# Nanobody design against cytochrome c oxidase assembly factor 6

The target was cytochrome c oxidase assembly factor 6 from Tremellales, an order of fungi. The sequence used may represent one domain of the protein.

Target sequence: MFGLFSSSSSSPPPTTSTNPPNKAERQACWDSRDTYFTCLTDNGVRLAGEEGKGVCEKEKEVYSRNCGKSWIDYFNKRRALELRQKATFDAASKQRDENPANVGR

The site combined a loop, Ser17 to Pro20, with two helical patches. One held Lys23, Arg26 and Trp30, and the other Ser70, Trp71, Asp73, Tyr74, Phe75 and Lys77. The binder was a 116-residue nanobody (VHH), numbered sequentially along its chain and not by an antibody scheme.

Starting binder: EVKLVESGGGLVQPGGSLRLSCAASGSLSSFWHVGWYRQTPGKQRDLVADIFSDGDIDYGDSVKGRFTISRDNTKNTVYLQMNSLKPEDTAVYYCYGLSQSDDDYWGQGTQVTVSS

The two are predicted to dock like this:
Amino acid sequence: MFGLFSSSSSSPPPTTSTNPPNKAERQACWDSRDTYFTCLTDNGVRLAGEEGKGVCEKEKEVYSRNCGKSWIDYFNKRRALELRQKATFDAASKQRDENPANVGR
Amino acid sequence: EVKLVESGGGLVQPGGSLRLSCAASGSLSSFWHVGWYRQTPGKQRDLVADIFSDGDIDYGDSVKGRFTISRDNTKNTVYLQMNSLKPEDTAVYYCYGLSQSDDDYWGQGTQVTVSS
Repeated sequence: MFGLFSSSSSSPPPTTSTNPPNKAERQACWDSRDTYFTCLTDNGVRLAGEEGKGVCEKEKEVYSRNCGKSWIDYFNKRRALELRQKATFDAASKQRDENPANVGR
Repeated sequence: EVKLVESGGGLVQPGGSLRLSCAASGSLSSFWHVGWYRQTPGKQRDLVADIFSDGDIDYGDSVKGRFTISRDNTKNTVYLQMNSLKPEDTAVYYCYGLSQSDDDYWGQGTQVTVSS
């Protein structure tokens, strides 16, 4: 006897670069991104792809399966940019704190 | 509430150029990204180009080197410059935005026809 679970009429579009992901697919992608990026941070890896042999491989696999290439490229670049922007913001905040006459918004 | 309105589609000969515009009725900063998808009859939509809130850009493989996406934050408009157009580029082009509140926004679509 074949299985009792019939496929739903709404099939997920997981593997093509066609339609943008739906909300459930976006959530799965974002959750796996967070898991992978947390793993990179916990292992002292600054840039995605530089983790080396055996580090975060399972997390990277799930991330790559759940996210399309465009989102992966965006998130990896955004993580790197966010680190640079944080350094710039921290320097600007330090300059503002050291110059109390500057009360701009 | 934000709306996306496309313009600039039309009929062009192979090798020609067109410039599409997508005007947002609100701030582009409220989006994770805004970009372009296209659809030909009987096929799924394809990613054409996408520009993220931090300025990062991604292109579909079939348009790399021929199409350029850009944005003007003062006009809340995203542009698609399409050069070296081919008959295979014939499609309805949709502006698409994903808001930071996780809402999808689609424009009405603009027809691009490349025919000799």

All structures and effects on binding described here were computational predictions, not measurements. Each trial altered the running best, at first the starting binder, and was compared with it.

## Trial 1: Positions 52 and 102

The binder bearing valine in place of Phe52 and phenylalanine in place of Asp102 was predicted to bind less well than the running best. Phe52, in CDR2, had rested against the target's Trp71 and Tyr74. Asp102, in CDR3, had formed a salt bridge with the target's Arg26 and touched its Trp30. The variant could not be placed reliably on the target. Losing either the ring or the charge could have been responsible, and neither substitution was kept.

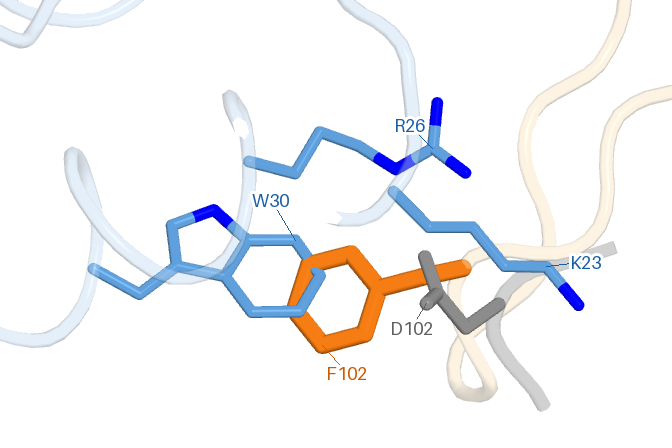
Phenylalanine in place of Asp102, overlaid on the earlier pose near Lys23, Arg26 and Trp30, with the old side chain gray, the new one orange and target residues blue. The close-ups each come from a single predicted structure, whose polar contacts are dashed; the text follows the consensus of the predictions, so the two can differ.

## Trial 2: Position 50

Taken on its own, leucine in place of Asp50 appeared to favor binding in the prediction. Neither residue made a consistent contact with the target from this CDR2 position, so the contacts did not explain the gain. Removing a charge may have suited the binder's own surface near Phe52. Leu50 entered the running best.

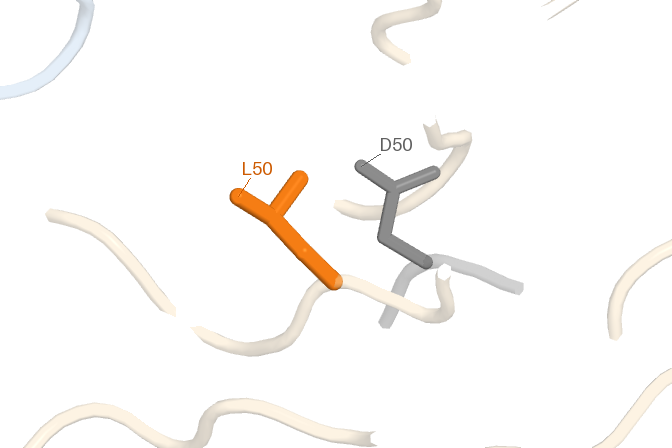
Leucine in place of Asp50, with no target residue near enough to be drawn.

## Trial 3: Position 52

With glutamate in place of Phe52, the computed binding outlook was strongly negative. The phenyl ring had lain against the target's Ser70, Trp71 and Tyr74, and the variant had no dependable pose. A flexible, charged side chain was probably a poor partner for this largely aromatic surface. Phe52 stayed.

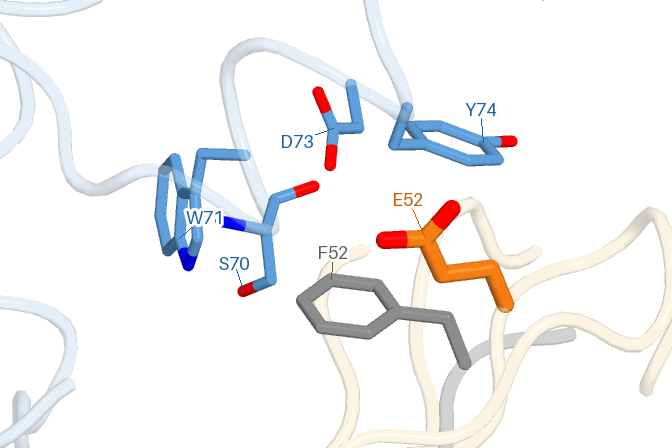
Glutamate in place of Phe52, beside the target's Ser70, Trp71, Asp73 and Tyr74.

## Trial 4: Positions 98 and 104

Histidine in place of Leu98, together with asparagine in place of Asp104, was predicted to weaken binding greatly. In CDR3, Leu98 had touched the target's Arg26 and Trp71, spanning both helical patches, while Asp104 had paired with the charge of Arg26. The variant's position on the target was uncertain. It had given up both a nonpolar side chain and a negative charge, whose effects could not be separated. Both substitutions were dropped.

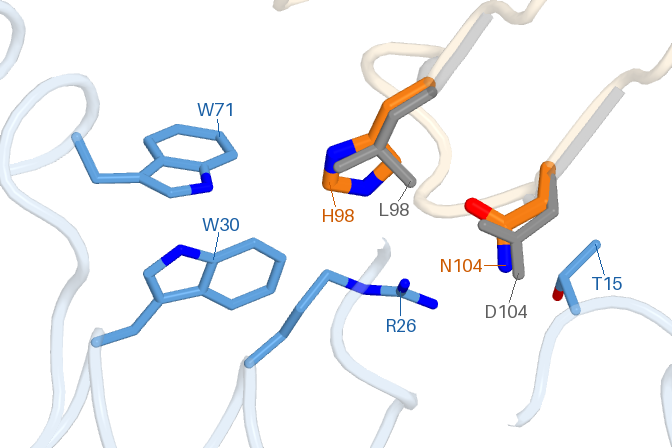
Histidine in place of Leu98 and asparagine in place of Asp104, overlaid on the earlier pose with the target's Thr15, Arg26, Trp30 and Trp71.

## Trial 5: Positions 33 and 58

The binder bearing phenylalanine in place of His33 and glutamine in place of Asp58 was expected to stick less well than the running best. His33, in CDR1, had contacted the target's Trp71, and Asp58, in CDR2, had hydrogen-bonded to its Ser70. No reliable pose emerged. A bulkier ring or a longer, neutral hydrogen-bonding group might each have disturbed the fit, and the pair was discarded.

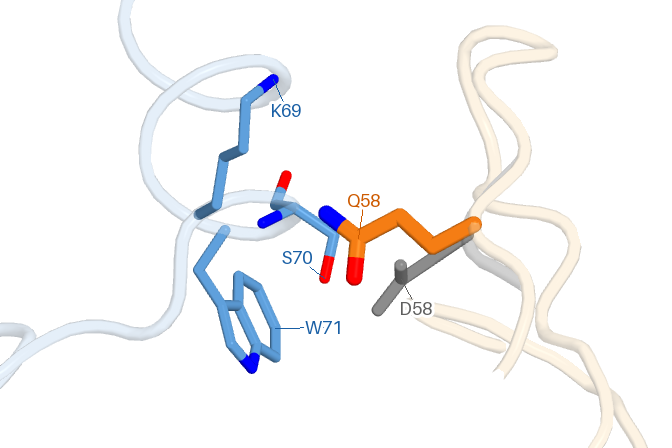
Glutamine in place of Asp58, overlaid on the earlier pose with the target's Lys69, Ser70 and Trp71.

## Trial 6: Position 52

On its own, histidine in place of Phe52 appeared to disfavor binding in the model. The contacts of Phe52 with the target's Ser70, Trp71 and Tyr74 gave way to an uncertain pose. The penalty was smaller than with glutamate, perhaps because histidine retained a flat ring, though a smaller and more polar one. Phe52 was retained.

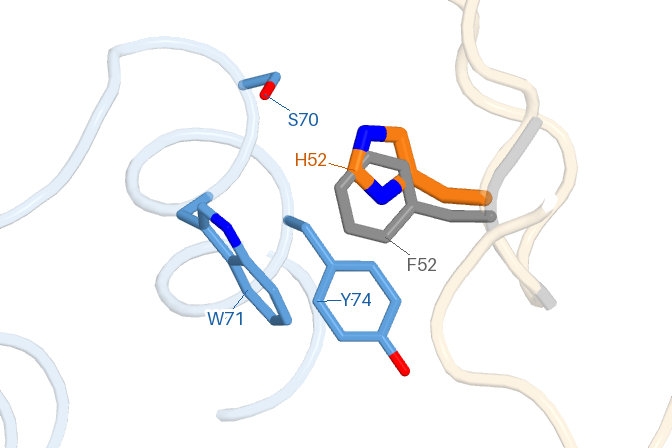
Histidine in place of Phe52, beside the target's Ser70, Trp71 and Tyr74.

## Trial 7: Positions 96 and 102

For aspartate in place of Tyr96 with isoleucine in place of Asp102, the predicted outlook was much poorer. Tyr96, at the base of CDR3, had leaned on the target's Pro20. Asp102 had sat against the target's Lys23 and Trp30 while pairing with its Arg26. The variant did not settle into a credible pose. Either a charge beside proline or the loss of one beside arginine could have done the harm, and neither was adopted.

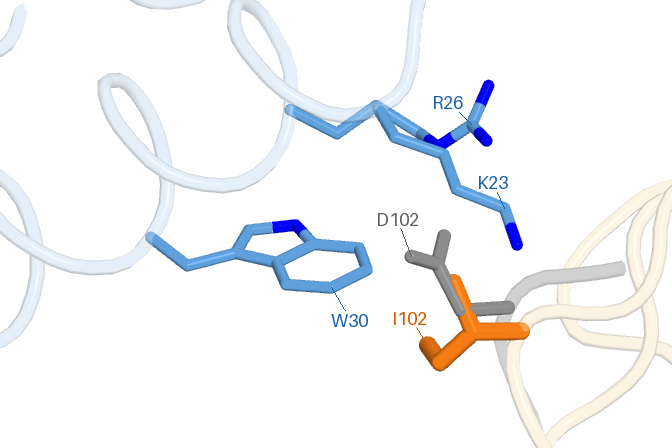
Isoleucine in place of Asp102, overlaid on the earlier pose with the target's Lys23, Arg26 and Trp30.

## Trial 8: Position 32

Phenylalanine in place of Trp32 was predicted to strengthen binding. From CDR1, the tryptophan had touched the target's Trp71 and Tyr74. Phenylalanine kept both contacts and also reached the target's Phe75. The smaller ring seemed to fit more snugly into this aromatic cluster while still offering a flat, nonpolar face. Phe32 joined Leu50 in the running best.

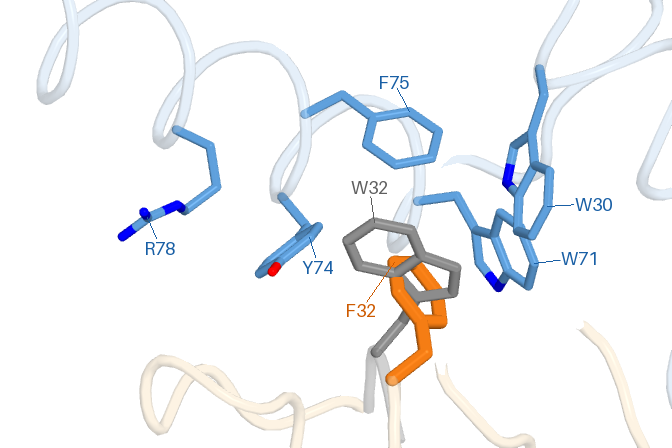
Phenylalanine in place of Trp32, among the target's Trp30, Trp71, Tyr74, Phe75 and Arg78.

## Trial 9: Position 104

The binder bearing glycine in place of Asp104 was predicted to bind far less well than the running best. The aspartate had made a salt bridge with the target's Arg26, and without it the pose was unresolved. This suggested that the charge pair mattered, although glycine may also have loosened CDR3. Asp104 stayed.

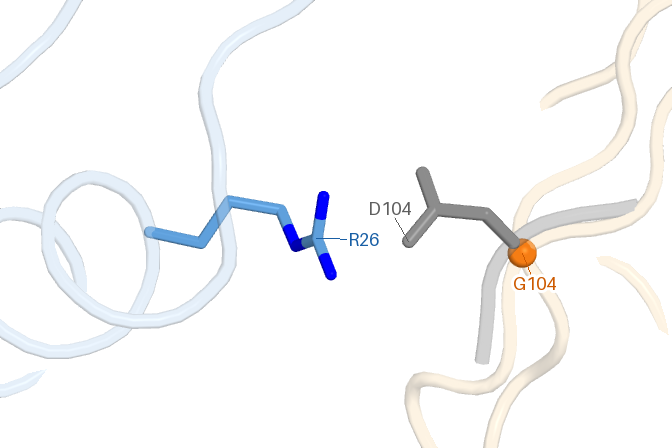
Glycine in place of Asp104, overlaid on the earlier pose with the target's Arg26.

## Trial 10: Position 33

Taken alone, tyrosine in place of His33 appeared to work against binding in the prediction. Tyrosine still touched the target's Trp71, but the binder shifted. Its Phe32 lost the target's Phe75, and its framework Arg45 lost backbone hydrogen bonds with the target's Asn19. In this design, the larger ring seemed to keep its local contact at the expense of others. It was not kept.

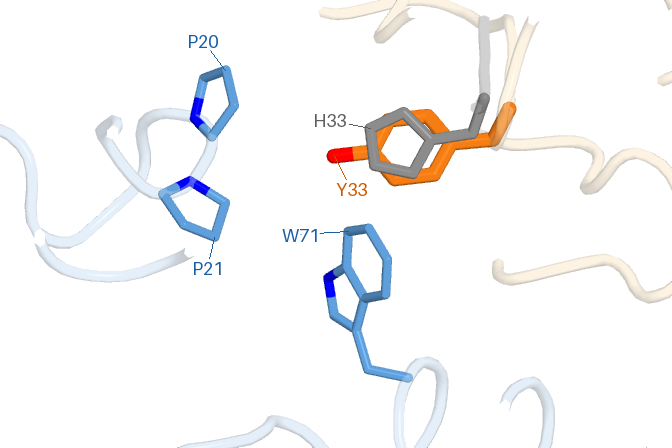
Tyrosine in place of His33, near the target's Pro20, Pro21 and Trp71.

## Trial 11: Position 33

With valine in place of His33, the modelled outlook was sharply negative. Valine also touched the target's Trp71, and again the binder moved. Its Tyr96 left the target's Pro20 for Trp71, and its Arg45 lost the hydrogen bonds with the target's Asn19. The binder's Leu98 gained the target's Trp30, and its Asp102 a salt bridge with the target's Arg33. These gains apparently did not make up for the weaker hold on the target's loop, and His33 remained.

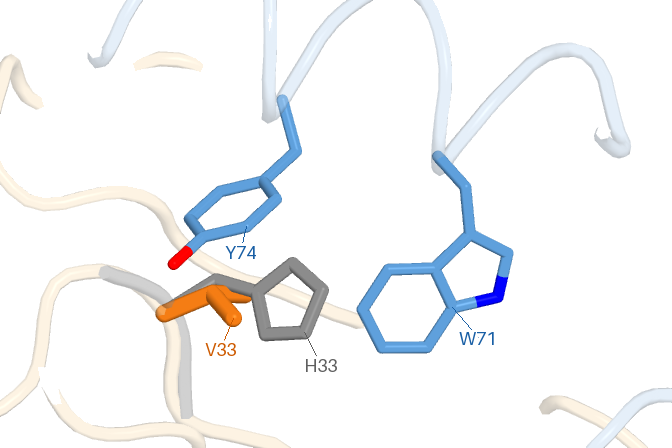
Valine in place of His33, with the old binder overlaid on the new pose beside the target's Trp71 and Tyr74.

## Trial 12: Position 102

Glutamate in place of Asp102 was predicted to weaken binding substantially. Aspartate had formed a salt bridge with the target's Arg26 and rested on its Trp30. The pose shifted, and glutamate made only a backbone hydrogen bond with Arg26. Since the charge was unchanged, the extra methylene group had probably put the carboxylate out of position. Asp102 was retained.

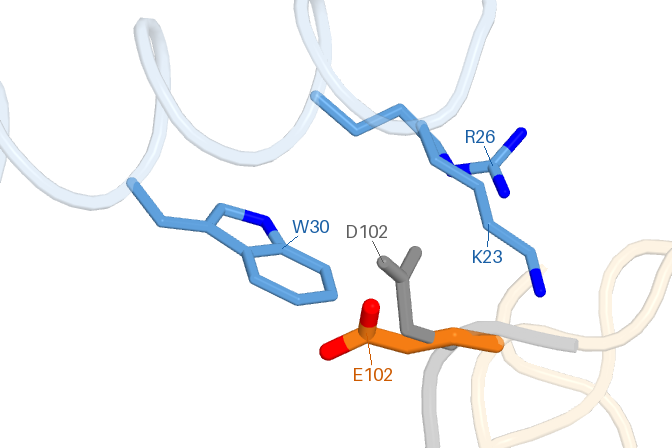
Glutamate in place of Asp102, near the target's Lys23, Arg26 and Trp30.

## Trial 13: Position 52

The binder bearing leucine in place of Phe52 was expected to stick much less well than the running best. Phenylalanine had covered the target's Ser70, Trp71 and Tyr74, whereas the leucine variant could not be positioned with confidence. Being nonpolar was apparently not enough. The milder penalty for histidine, though on an earlier design, also pointed to the value of a flat ring. Phe52 stayed.

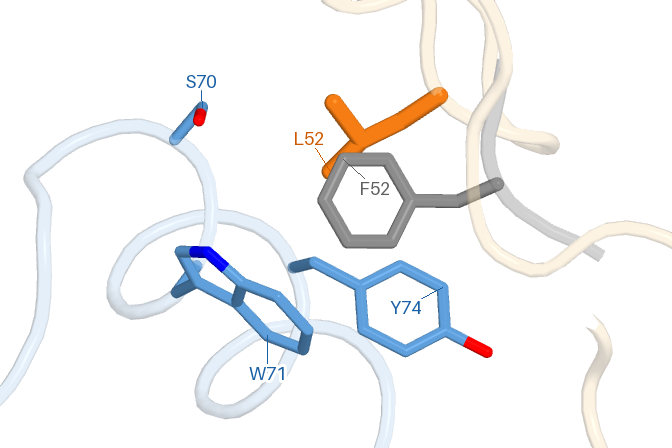
Leucine in place of Phe52, beside the target's Ser70, Trp71 and Tyr74.

## Trial 14: Positions 52 and 102

Taken together, aspartate in place of Phe52 and glutamate in place of Asp102 appeared to disfavor binding strongly in the model. No trustworthy pose replaced the ring's contacts with the target's Ser70, Trp71 and Tyr74, or those of Asp102 with its Arg26 and Trp30. Glutamate at 102 had already been costly alone, so the share due to aspartate at 52 was unknown. Both were discarded.

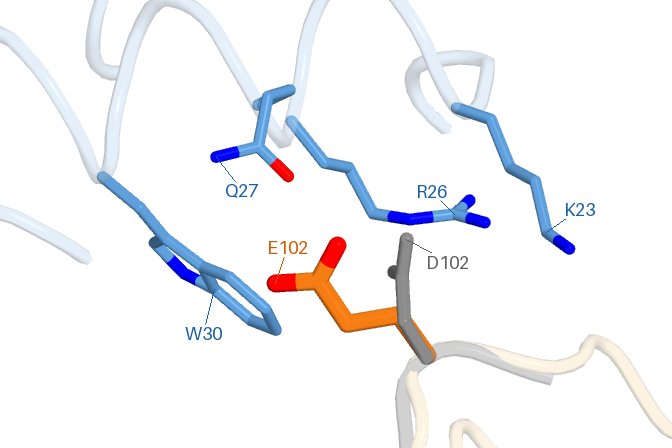
Glutamate in place of Asp102, overlaid on the earlier pose with the target's Lys23, Arg26, Gln27 and Trp30.

## Trial 15: Position 104

For lysine in place of Asp104, the computed binding outlook was far worse. A positive charge replaced the salt-bridge partner of the target's Arg26, and the pose became uncertain. Repulsion may have contributed, but glycine had also fared very poorly, so the missing carboxylate was the simpler explanation. Asp104 remained.

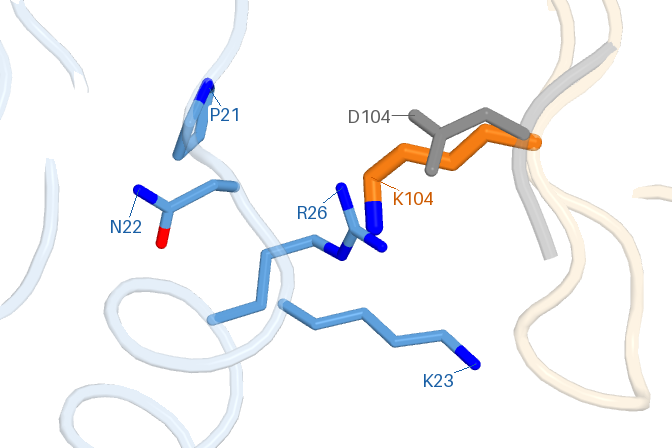
Lysine in place of Asp104, overlaid on the earlier pose with the target's Pro21, Asn22, Lys23 and Arg26.

## Trial 16: Position 96

Phenylalanine in place of Tyr96 was predicted to weaken binding severely. Tyrosine had rested on the target's Pro20, and the variant had no convincing pose. Only a hydroxyl group had been removed, and no hydrogen bond from it to the target had been seen, so the contacts did not explain so large a loss. Tyr96 was kept.

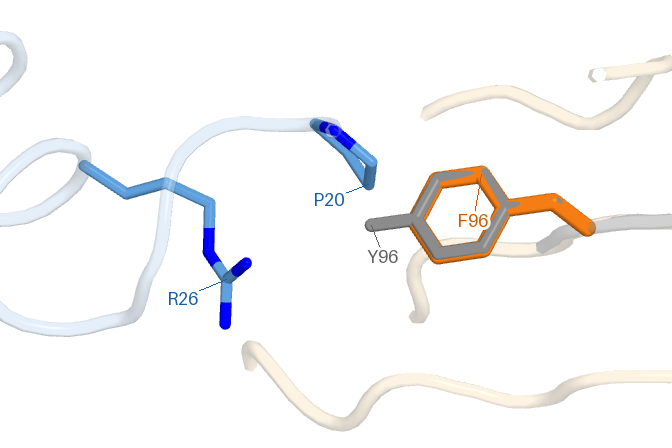
Phenylalanine in place of Tyr96, overlaid on the earlier pose with the target's Pro20 and Arg26.

## Trial 17: Position 54

The binder bearing glutamate in place of Asp54 was predicted to bind less well than the running best. Like aspartate, glutamate touched the target's Tyr74 from CDR2, and it added a salt bridge with the target's Arg78. However, the binder's Ser53 lost its hydrogen bond to Tyr74, and its Phe32 traded the target's Phe75 for Trp30. The new charge pair seemed to be worth less than the fit it disturbed, and the substitution was dropped.

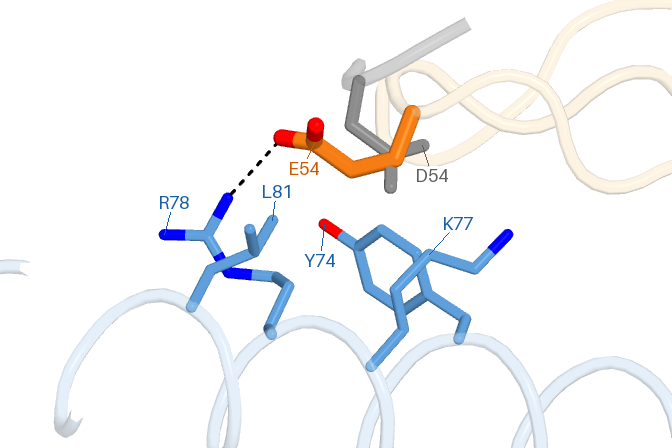
Glutamate in place of Asp54, near the target's Tyr74, Lys77, Arg78 and Leu81.

## Trial 18: Positions 54 and 56

Together, asparagine in place of Asp54 and leucine in place of Asp56 appeared to favor binding in the prediction. Asparagine preserved the contact with the target's Tyr74. Asp56 had formed a salt bridge with the target's Lys77, whereas leucine lay against its Asp73. Shedding negative charge near Asp73 may have helped, as may the added nonpolar surface, but neither substitution was tested alone. Both entered the running best.

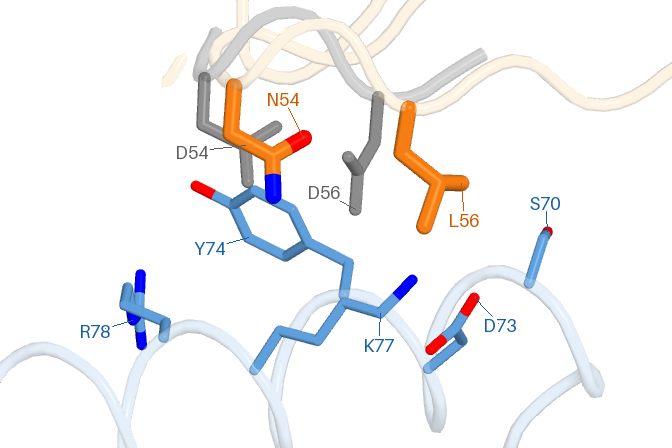
Asparagine in place of Asp54 and leucine in place of Asp56, near the target's Ser70, Asp73, Tyr74, Lys77 and Arg78.

## Trial 19: Positions 33 and 53

With tyrosine in place of His33 and aspartate in place of Ser53, the predicted outlook was about neutral. His33 had by then only grazed the target's Trp71, and tyrosine made fuller contact. Aspartate kept serine's hydrogen bond to the target's Tyr74 and also pressed against it. Elsewhere, the binder's Phe32 exchanged the target's Phe75 for Trp30, and backbone hydrogen bonds from its Arg45 to the target's Asn19 and from its Asp102 to the target's Lys23 were lost.

Gains and losses seemed to cancel. Tyrosine alone had been unfavorable in trial 10, but the design had changed since, so aspartate could not be credited with the difference. The pair was not adopted.

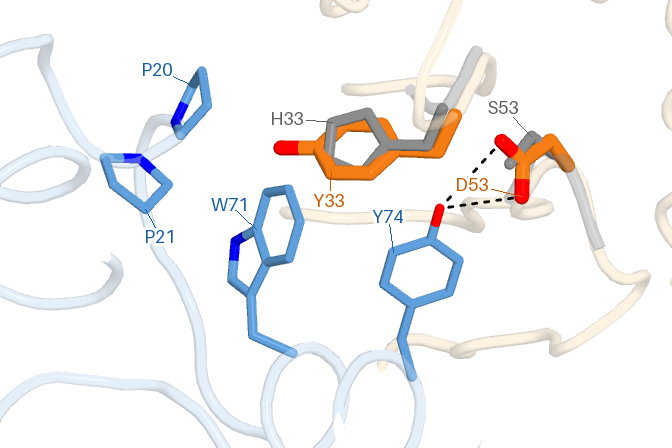
Tyrosine in place of His33 and aspartate in place of Ser53, near the target's Pro20, Pro21, Trp71 and Tyr74.

## The final design

The best design overall came from trial 18 and carried Phe32, Leu50, Asn54 and Leu56. It was predicted to bind far better than the starting binder, with moderate confidence in the modelled interface.

Final binder: EVKLVESGGGLVQPGGSLRLSCAASGSLSSFFHVGWYRQTPGKQRDLVALIFSNGLIDYGDSVKGRFTISRDNTKNTVYLQMNSLKPEDTAVYYCYGLSQSDDDYWGQGTQVTVSS

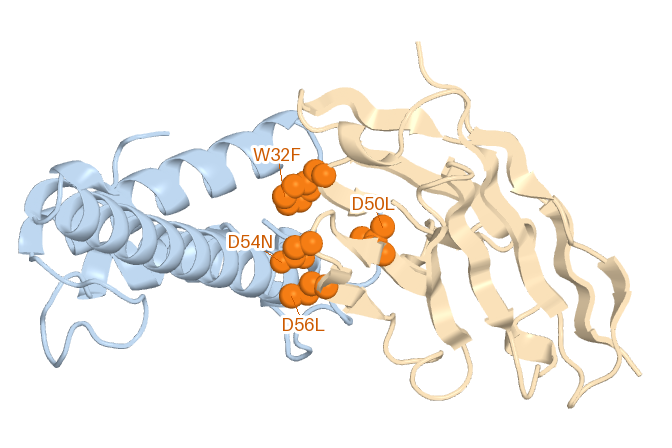
The final complex, with the target pale blue, the binder pale orange and the side chains that differ from the start as orange spheres.

## What the target wanted from a binder

Against the target's aromatic patch of Trp71, Tyr74 and Phe75, the predictions favored phenylalanine at binder positions 32 and 52. It outperformed tryptophan at 32, and glutamate, histidine and leucine at 52. Histidine at 33 was not bettered. Nearby, the binder's Ser53 and Asp58 hydrogen-bonded to the target's Tyr74 and Ser70, respectively.

Around the target's Arg26, the predictions favored aspartate at binder positions 102 and 104, with length as well as charge appearing to matter at 102. The binder's Leu98 spanned the target's Arg26 and Trp71, and its Asp103 paired with the target's Lys23, although neither was varied alone.

The target's loop, Ser17 to Pro20, was held by the binder's framework residues Tyr37, Gln44, Arg45, Leu47 and Trp106, along with Tyr96. At 96, the predictions favored tyrosine even over phenylalanine.

In CDR2 they favored less negative charge, with leucine at 50 and the combination of asparagine at 54 and leucine at 56. They disfavored replacing the ring at 52, altering the aspartates facing the target's Arg26, and gaining a salt bridge at the cost of contacts with the target's loop or aromatic patch.